# Mutating a nanobody against an Aliivibrio HPt domain-containing protein

The target, an HPt domain-containing protein from Aliivibrio: MQTSTENKDAQEDDEPSTVLVDEKILQQIITDTDAEVMPELIKFYIIESKDRVETITNAAHTEDLYVLEFEAHTLGSSSLTLGNVALSTLARQIELHCIQHEFSDALAKARLLPEIAKESFLALEQRNALGFTN

The starting nanobody: QVQLQESGGGLVQAGGSLRLSCAASGSISGFNMMGWYRQAPGKQRELVAVIYKNRINYADSVKGRFTISRDNAKNTVYLQMDSLRPEDTAVYYCNAVRRSPGIRSYWGQGTQVTVSS

Predicted complex (target, then binder):
């Protein structure tokens, strides 16, 4: 079962919870759009999501649990759509903790968010720099 | 079924100006990114300008010369092109991208811009 232990083994390289950028999601976007639009789509997602991570961090600091839940939900959805799966997984955990009134856990996980987001956006920027083809 | 129609292209001398328009038919509810791309003969289609909500990005080659704007009431996106150069010669395409429910992209048929020296 995938309920507890968090340590990465050799067979877990492609597990969704450790995947920073899911190439299959990016390829599906190209199929549904065009390779030419990918750089700007990714750029604006990162700009918007960096703002959202800052909002989440501030909400965690001020213990504004309503904003924390709402923004974590939004980040979870938007980041998954653009292939930042690890970021999405963490955002969903924060949201779930808020829903279950596990506020200490929500705040603790929100403290991890800036570093995971930084790694996720860097990985996506690096992937974007390689270019896309139809 | 959204369709995009470009207009405003033509022949202009270097240093001149043109204004391109892209009118959308049908619902564009949910589009968050609209913009202009261009394709010169023998080249890949490339970004010129995009508008996303209240943010704008330009290709370096057109910064300071081109201005993108959007009239939400008319479902129209504009590209004001000033100080035109022969290397701006291309077919210009309007593009719109919807991110929800699911990412999809729409293109116009293109309008020719030719800049003579």
């Amino acid at each position: 079962m995938q309920t507890s232990t968090e340590n990465k083994d050799a067979q877990e390289d492609d597990e969704p919870s450790t995947v920073l950028v899911d190439e299959k999601i990016l390829q599906q976007i190209i199929t549904d759009t065009d390779a030419e639009v990918m750089p700007e789509l990714i750029k604006f997602y990162i700009i918007e999501s960096k703002d959202r991570v800052e909002t989440i961090t501030n909400a965690a600091h001020t213990e504004d649990l309503y904003v924390l839940e709402f923004e974590a939900h939004t980040l979870g959805s938007s980041s998954l759509t653009l292939g930042n799966v690890a970021l999405s997984t963490l955002a969903r955990q924060i949201e779930l903790h808020c829903i279950q009134h596990e506020f200490s856990d929500a705040l603790a996980k929100a403290r991890l968010l800036p570093e995971i987001a930084k790694e996720s956006f860097l990985a996506l920027e690096q992937r974007n720099a390689l270019g896309f083809t139809n | 079924q959204v369709q995009l129609q470009e207009s405003g292209g033509g022949l202009v001398q270097a240093g001149g100006s043109l204004r391109l328009s892209c009118a959308a038919s049908g619902s564009i509810s949910g589009f968050n990114m609209m913009g202009w791309y261009r394709q010169a003969p023998g080249k890949q289609r490339e970004l010129v300008a995009v508008i996303y909500k209240n943010r704008i990005n330009y290709a370096d080659s057109v910064k300071g010369r081109f201005t993108i704007s959007r009239d939400n009431a008319k479902n129209t996106v504009y590209l004001q092109m000033d100080s035109l150069r022969p290397e701006d010669t291309a077919v210009y395409y309007c593009n719109a991208v919807r991110r929800s429910p699911g990412i999809r992209s729409y293109w116009g048929q293109g309008t020719q811009v030719t800049v003579s020296s």

The site was a largely helical, acidic surface, where target D32, D34, E36, E40, E48 and D51 lay among the hydrophobic I29, V37, L41, F44 and I47. Both chains are numbered sequentially, without an antibody numbering scheme.

The nanobody's CDR2 gathered around target F44 and reached E48 and D51, while M33 of CDR1 lay against target E40, L41 and F44. CDR3 extended to target I29, T33 and T81, and framework residues met the stretch from the target's loop residue D34 to E40. All structures and effects on binding described here came from computation, and none was measured.

## V50Y and N95F

The first design combined V50Y in CDR2 with N95F in CDR3, and it severely underperformed the starting nanobody in silico. Binder V50 had rested against target E40 and F44, while N95 had only grazed target V37. The mutant could not be placed reliably, so its contacts are unknown. Crowding by the aromatic rings is plausible, but neither mutation can be blamed individually. Both were dropped.

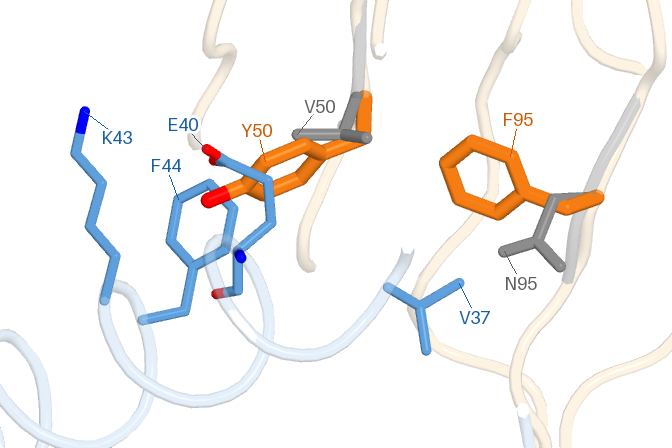
V50Y and N95F overlaid on the earlier pose, with old side chains gray, new ones orange, and target V37, E40, K43 and F44 blue. These views use one predicted model apiece and draw its polar contacts as dashes; a bond that most other predictions lack is treated as absent in the text.

## S105N

S105N in CDR3 was predicted to destabilize the complex greatly and was discarded. The serine had sat against target T33, and no dependable binding geometry emerged for the asparagine. Since both are polar, the amide's extra size or different shape may have been the difficulty.

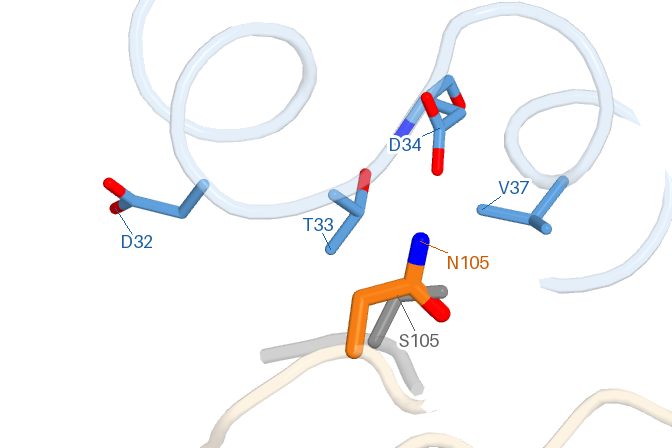
S105N overlaid on the earlier pose beside target D32, T33, D34 and V37.

## K53R and V97M

Pairing K53R in CDR2 with V97M in CDR3 was predicted to be highly damaging. Binder K53 had formed a salt bridge with target E48, whereas V97 had no consistent partner. Arginine preserves the charge, but both replacements are larger. With the mutant's placement uncertain, the cause remained unresolved, and the starting sequence stood.

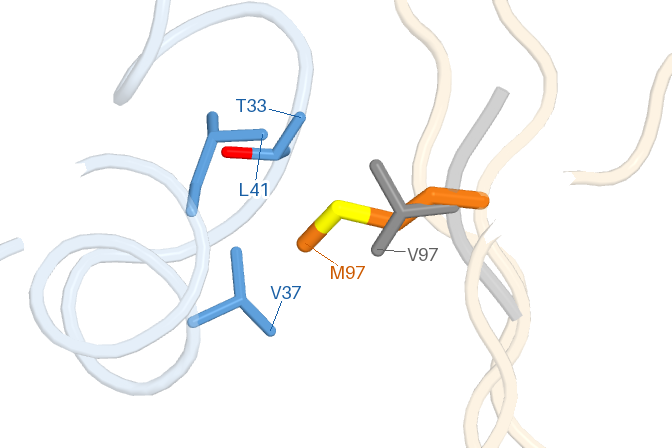
V97M overlaid on the earlier pose near target T33, V37 and L41.

## R99M

The CDR3 mutation R99M outperformed the starting nanobody in silico. Arginine had lain against target L41 and formed a salt bridge with E48. Methionine kept the leucine contact and gave up the bridge, and binder I103 also lost its contact with L41.

A flexible, nonpolar side chain may suit the neighborhood of a leucine better than a charge that is costly to remove from water, especially as binder K53 already paired with target E48. This became the best design so far.

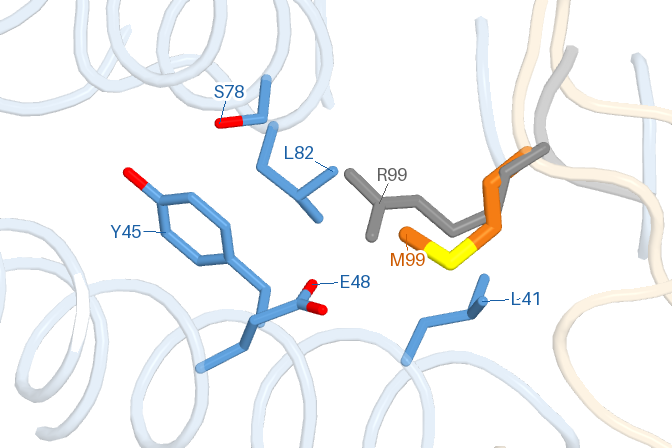
R99M with target L41, Y45, E48, S78 and L82.

## Y52F and N95D

Adding Y52F in CDR2 and N95D in CDR3 was predicted to destabilize the R99M complex severely. Binder Y52 had contacted target F44 and hydrogen-bonded to E48, and N95 had brushed target V37. The mutations removed a hydroxyl and brought a negative charge toward an acidic surface. Either could have mattered, but there was no trustworthy model of the mutant complex to inspect, and the pair was set aside.

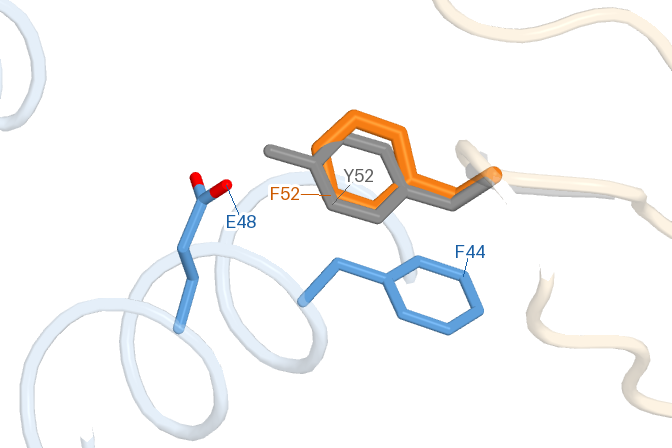
Y52F overlaid on the earlier pose next to target F44 and E48.

## I103A

I103A in CDR3 was predicted to be tolerated, with no clear gain. Isoleucine had contacted target I29, T33 and T81, while alanine only skimmed D32 and T33. Elsewhere, binder V97 settled against target V37 and L41, and binder S105 gained a hydrogen bond to target D34. These adjustments may have offset the lost packing. The best design so far kept I103.

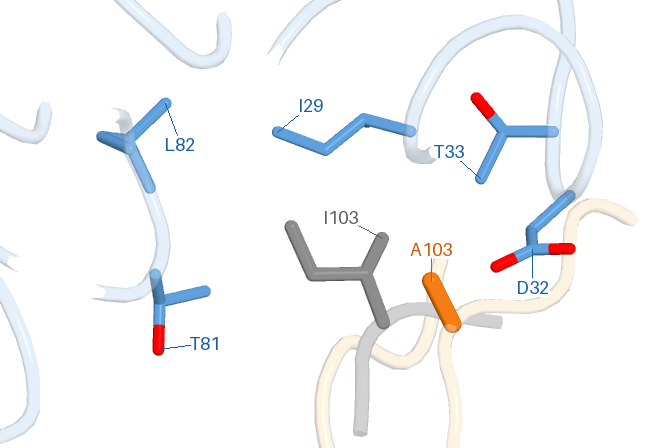
I103A with target I29, D32, T33, T81 and L82.

## N57D and S105G

Together, N57D in CDR2 and S105G in CDR3 were predicted to stabilize the complex. Binder N57 had hydrogen-bonded to target E40. Aspartate instead formed a salt bridge with target K43 and lay against E40, K43 and F44, at the price of approaching the like charge of E40.

At binder position 105, serine's contact with target T33 gave way to a hydrogen bond between the backbones of the glycine and target D32, perhaps because losing the side chain allowed a closer approach. Binder R45 also gained a salt bridge to target D34, while V50 lost contact with target E40. This comparison could not divide the credit, and both mutations were carried forward with R99M.

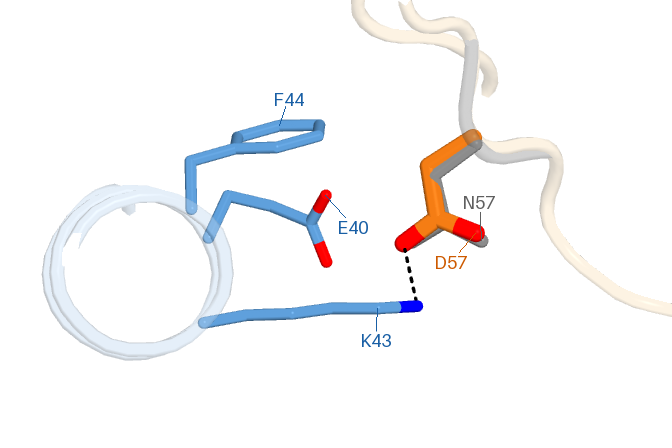
N57D with target E40, K43 and F44.

## Y52F

On its own, Y52F performed about as well in silico as the best design so far. Phenylalanine retained the ring's packing against target F44 and E48 and lost the hydrogen bond to E48. The hydroxyl therefore seemed dispensable, which cast suspicion on N95D in the earlier pair, although the background had since changed. The mutation was not adopted from this design.

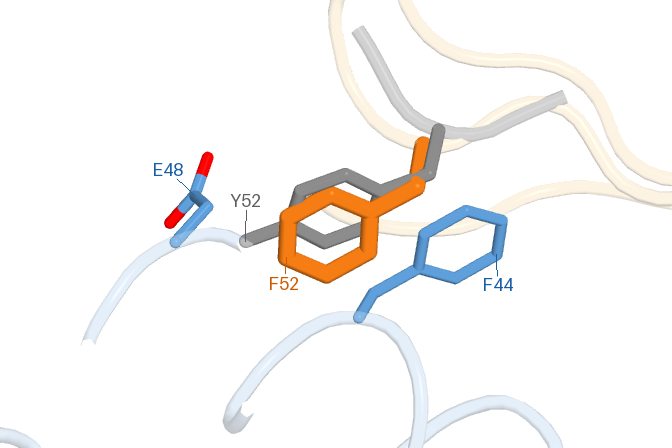
Y52F with target F44 and E48.

## V97F and I103V

The design carrying V97F and I103V, both in CDR3, underperformed in silico and was dropped. Binder V97 had lightly touched target T33, V37 and L41, and phenylalanine made fuller contact with T33 and L41. Shortening binder I103 exchanged its packing against target I29 and T33 for glancing contacts.

Binder Y37, V50 and M99 also picked up contacts with target E36, E40 and S78, respectively, so lost packing does not readily explain the result. Because alanine had been tolerated at 103, strain from the new ring is a reasonable but untested suspicion.

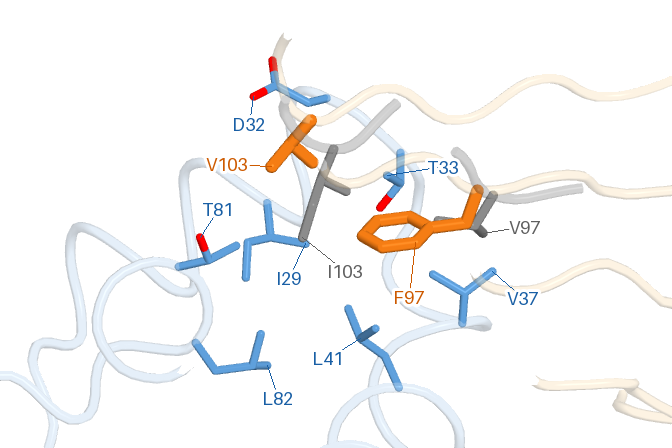
V97F and I103V with target I29, D32, T33, V37, L41, T81 and L82.

## S29L and R55Y

S29L in CDR1 and R55Y in CDR2 were predicted to be roughly neutral together. Neither residue at binder position 29 engaged the target consistently. At 55, tyrosine lay against target F44 and I47 as arginine had, and replaced the salt bridge to D51 with a hydrogen bond. A positive charge appeared optional there, and neither mutation was kept.

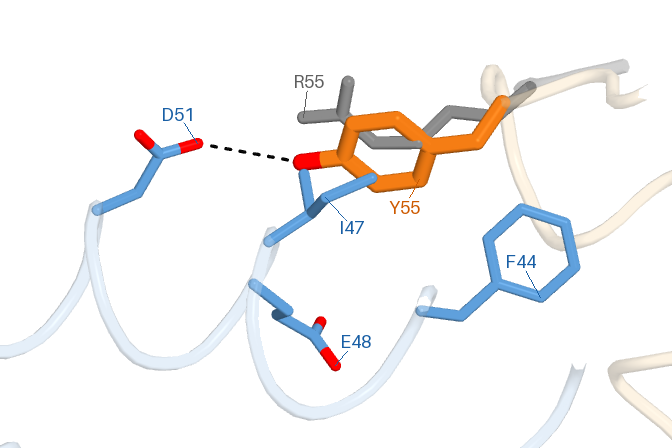
R55Y with target F44, I47, E48 and D51.

## P101G

P101G in CDR3 left the predicted stability of the complex essentially unchanged. Neither proline nor glycine made a lasting target contact. Glycine usually loosens a loop that proline restrains, but no net effect was apparent, and the proline stayed.

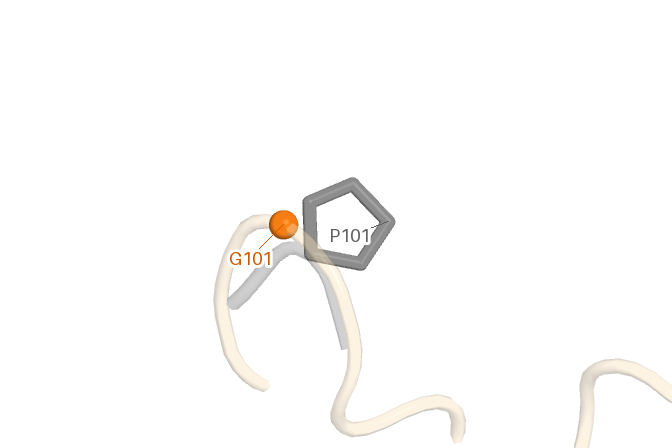
P101G, with no target residue near enough to be drawn.

## N95W and G105S

Combining N95W with the reversion G105S in CDR3 was predicted to be very damaging. Tryptophan rested against target V37, which asparagine had scarcely reached, and binder V97 gained contact with target L41. Serine returned to target T33, but the backbone hydrogen bond to D32 disappeared. That loss, the bulk of tryptophan, or both may have outweighed the added packing. The pair was rejected.

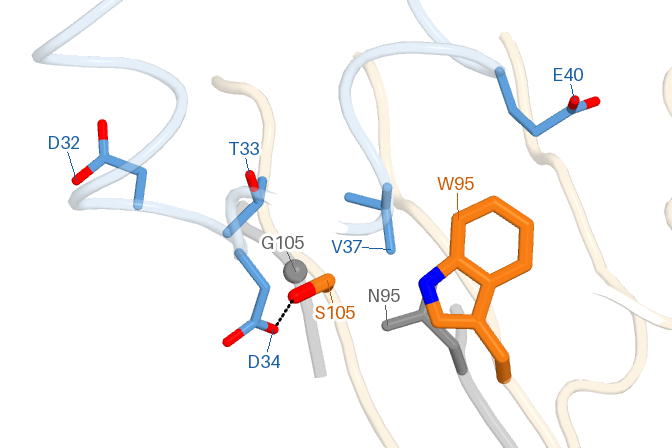
N95W and G105S with target D32, T33, D34, V37 and E40.

## G105F

G105F was predicted to destabilize the complex. Phenylalanine spread across target I29, D32, T33 and L41, but the backbone bond to D32 was lost. Binder I103 lost contact with target I29, and framework W107 left target D34 to hydrogen-bond with T33. New contacts from binder Y37 and V50 to target E36 and E40 did not make up the difference. The ring seems to have gained its packing at the expense of the backbone and its neighbors, and glycine was retained.

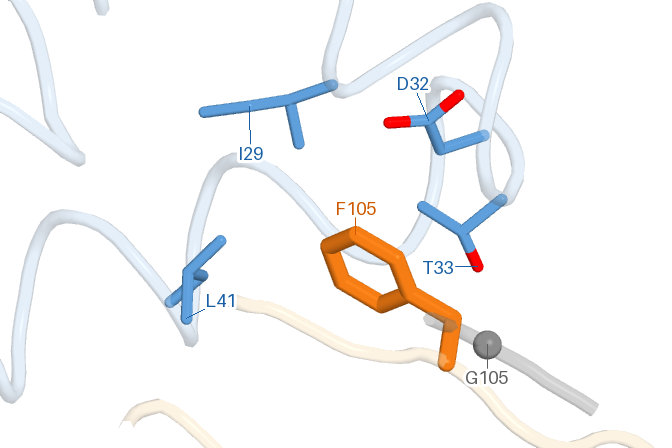
G105F with target I29, D32, T33 and L41.

## Y52F and K53H

With Y52F and K53H in CDR2, the nanobody outperformed the best design so far in silico. Phenylalanine again kept the contacts with target F44 and E48 without tyrosine's hydrogen bond. Histidine replaced lysine's salt bridge to E48 with a hydrogen bond and direct packing. Binder V50 regained target E40, while binder M33 and W107 lost contact with target F44 and V37, respectively.

Y52F alone had been neutral on the same background, so the gain points to K53H, at least beside F52. A compact imidazole may satisfy the glutamate with a smaller penalty for ordering and desolvation than lysine. Both mutations were carried forward.

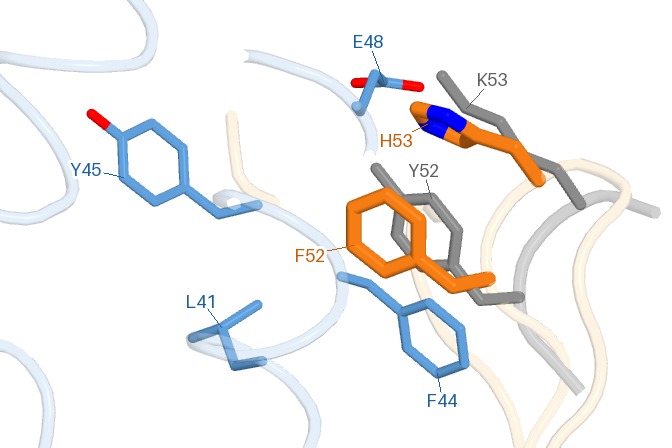
Y52F and K53H with target L41, F44, Y45 and E48.

## D57N

The CDR2 reversion D57N was predicted to be tolerated without benefit. Asparagine stayed against target F44 and lost the salt bridge to K43, but exchanged the like-charge approach to E40 for a hydrogen bond. These effects may have canceled. The result also suggested that S105G drove the earlier joint gain, though that mutation was never tested alone. D57 remained.

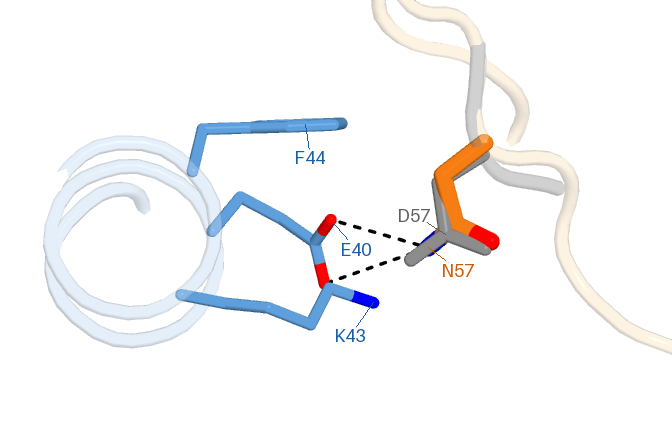
D57N with target E40, K43 and F44.

## R55K

In silico, R55K in CDR2 roughly matched the best design so far and was not kept. Lysine preserved the packing against target F44 and I47 but did not bridge to D51. Arginine, tyrosine and lysine all covered this hydrophobic patch, which suggests that the covering mattered more than the polar tip.

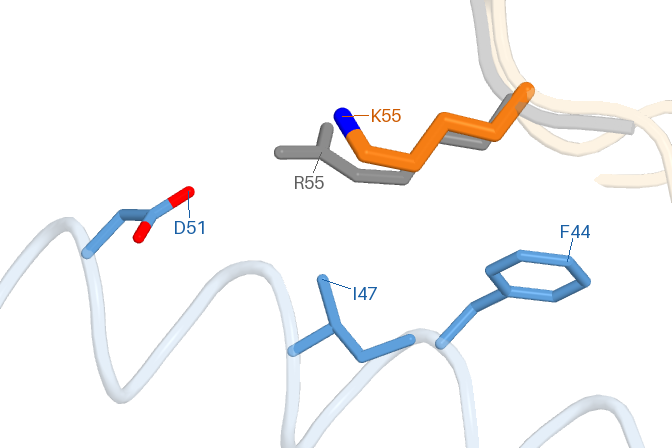
R55K with target F44, I47 and D51.

## F52P

Introducing F52P into CDR2 was predicted to be damaging. Proline still touched target F44 but no longer reached E48. Binder H53 lost its hydrogen bond to target E48, and binder V50 and R55 both came away from F44, although W107 regained target V37. Removing the aromatic ring and constraining the backbone probably disturbed the surrounding loop. Phenylalanine stayed.

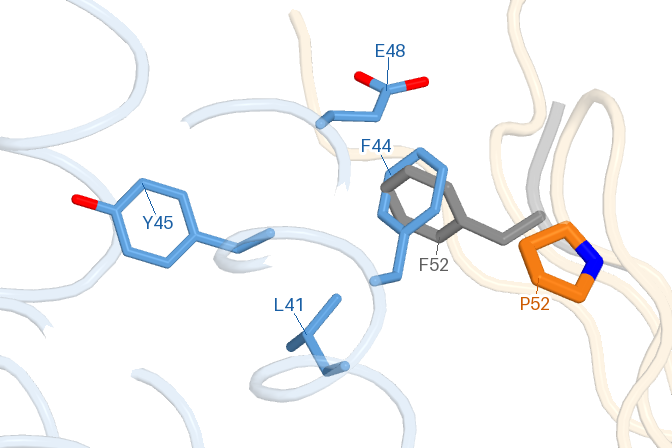
F52P with target L41, F44, Y45 and E48.

## I56T

I56T in CDR2 was predicted to be neutral and was not adopted. Both side chains made only marginal contact with target F44. Binder W107 gained contact with target E36, while binder Y37 lost target V37. Position 56 seemed peripheral enough to accept a smaller, more polar residue.

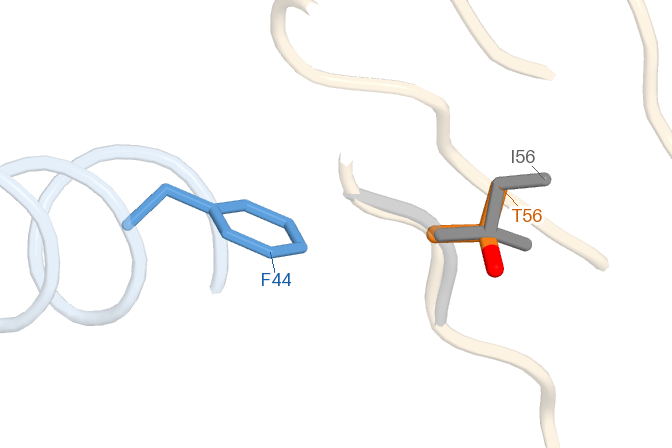
I56T with target F44.

## The resulting design and what the target favors

The best design overall carried Y52F, K53H, N57D, R99M and S105G. It far outperformed the starting nanobody in silico, and its interface was modelled with confidence.

Its sequence: QVQLQESGGGLVQAGGSLRLSCAASGSISGFNMMGWYRQAPGKQRELVAVIFHNRIDYADSVKGRFTISRDNAKNTVYLQMDSLRPEDTAVYYCNAVRMSPGIRGYWGQGTQVTVSS

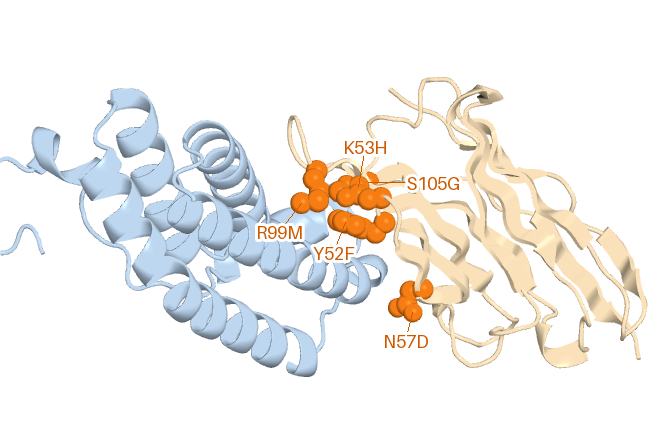
The final complex, with the target pale blue, the nanobody pale orange, and side chains that differ from the start as orange spheres.

The predictions favor a binder that covers the hydrophobic stretch of target V37, L41, F44 and I47 and meets the surrounding acids with polar groups. In CDR2, that means an aromatic ring at 52 against target F44, histidine at 53 against E48, and a side chain at 55 large enough to span F44 and I47. Either aspartate or asparagine serves at 57. In CDR3, the preference is for methionine over arginine at 99, beside target L41, and for glycine at 105, where the backbone can bond to target D32. Binder positions 56, 101 and 103 appear more forgiving.

Binder M33, Y37, L47 and V50 supply further packing, while framework R45 pairs with target D34 and E36, and W107 hydrogen-bonds to D34. Of these, only V50 was mutated, so their importance is inferred mainly from the modelled contacts.

The predictions argue against proline at binder position 52 and larger side chains at 105. They also advise caution with bulk at 50, 95 and 97 or an acid at 95, although those changes were only tested in pairs. Despite the target's acidity, the favored design gave up salt bridges to E48, and extra packing brought no predicted benefit when it displaced the backbone bond to D32.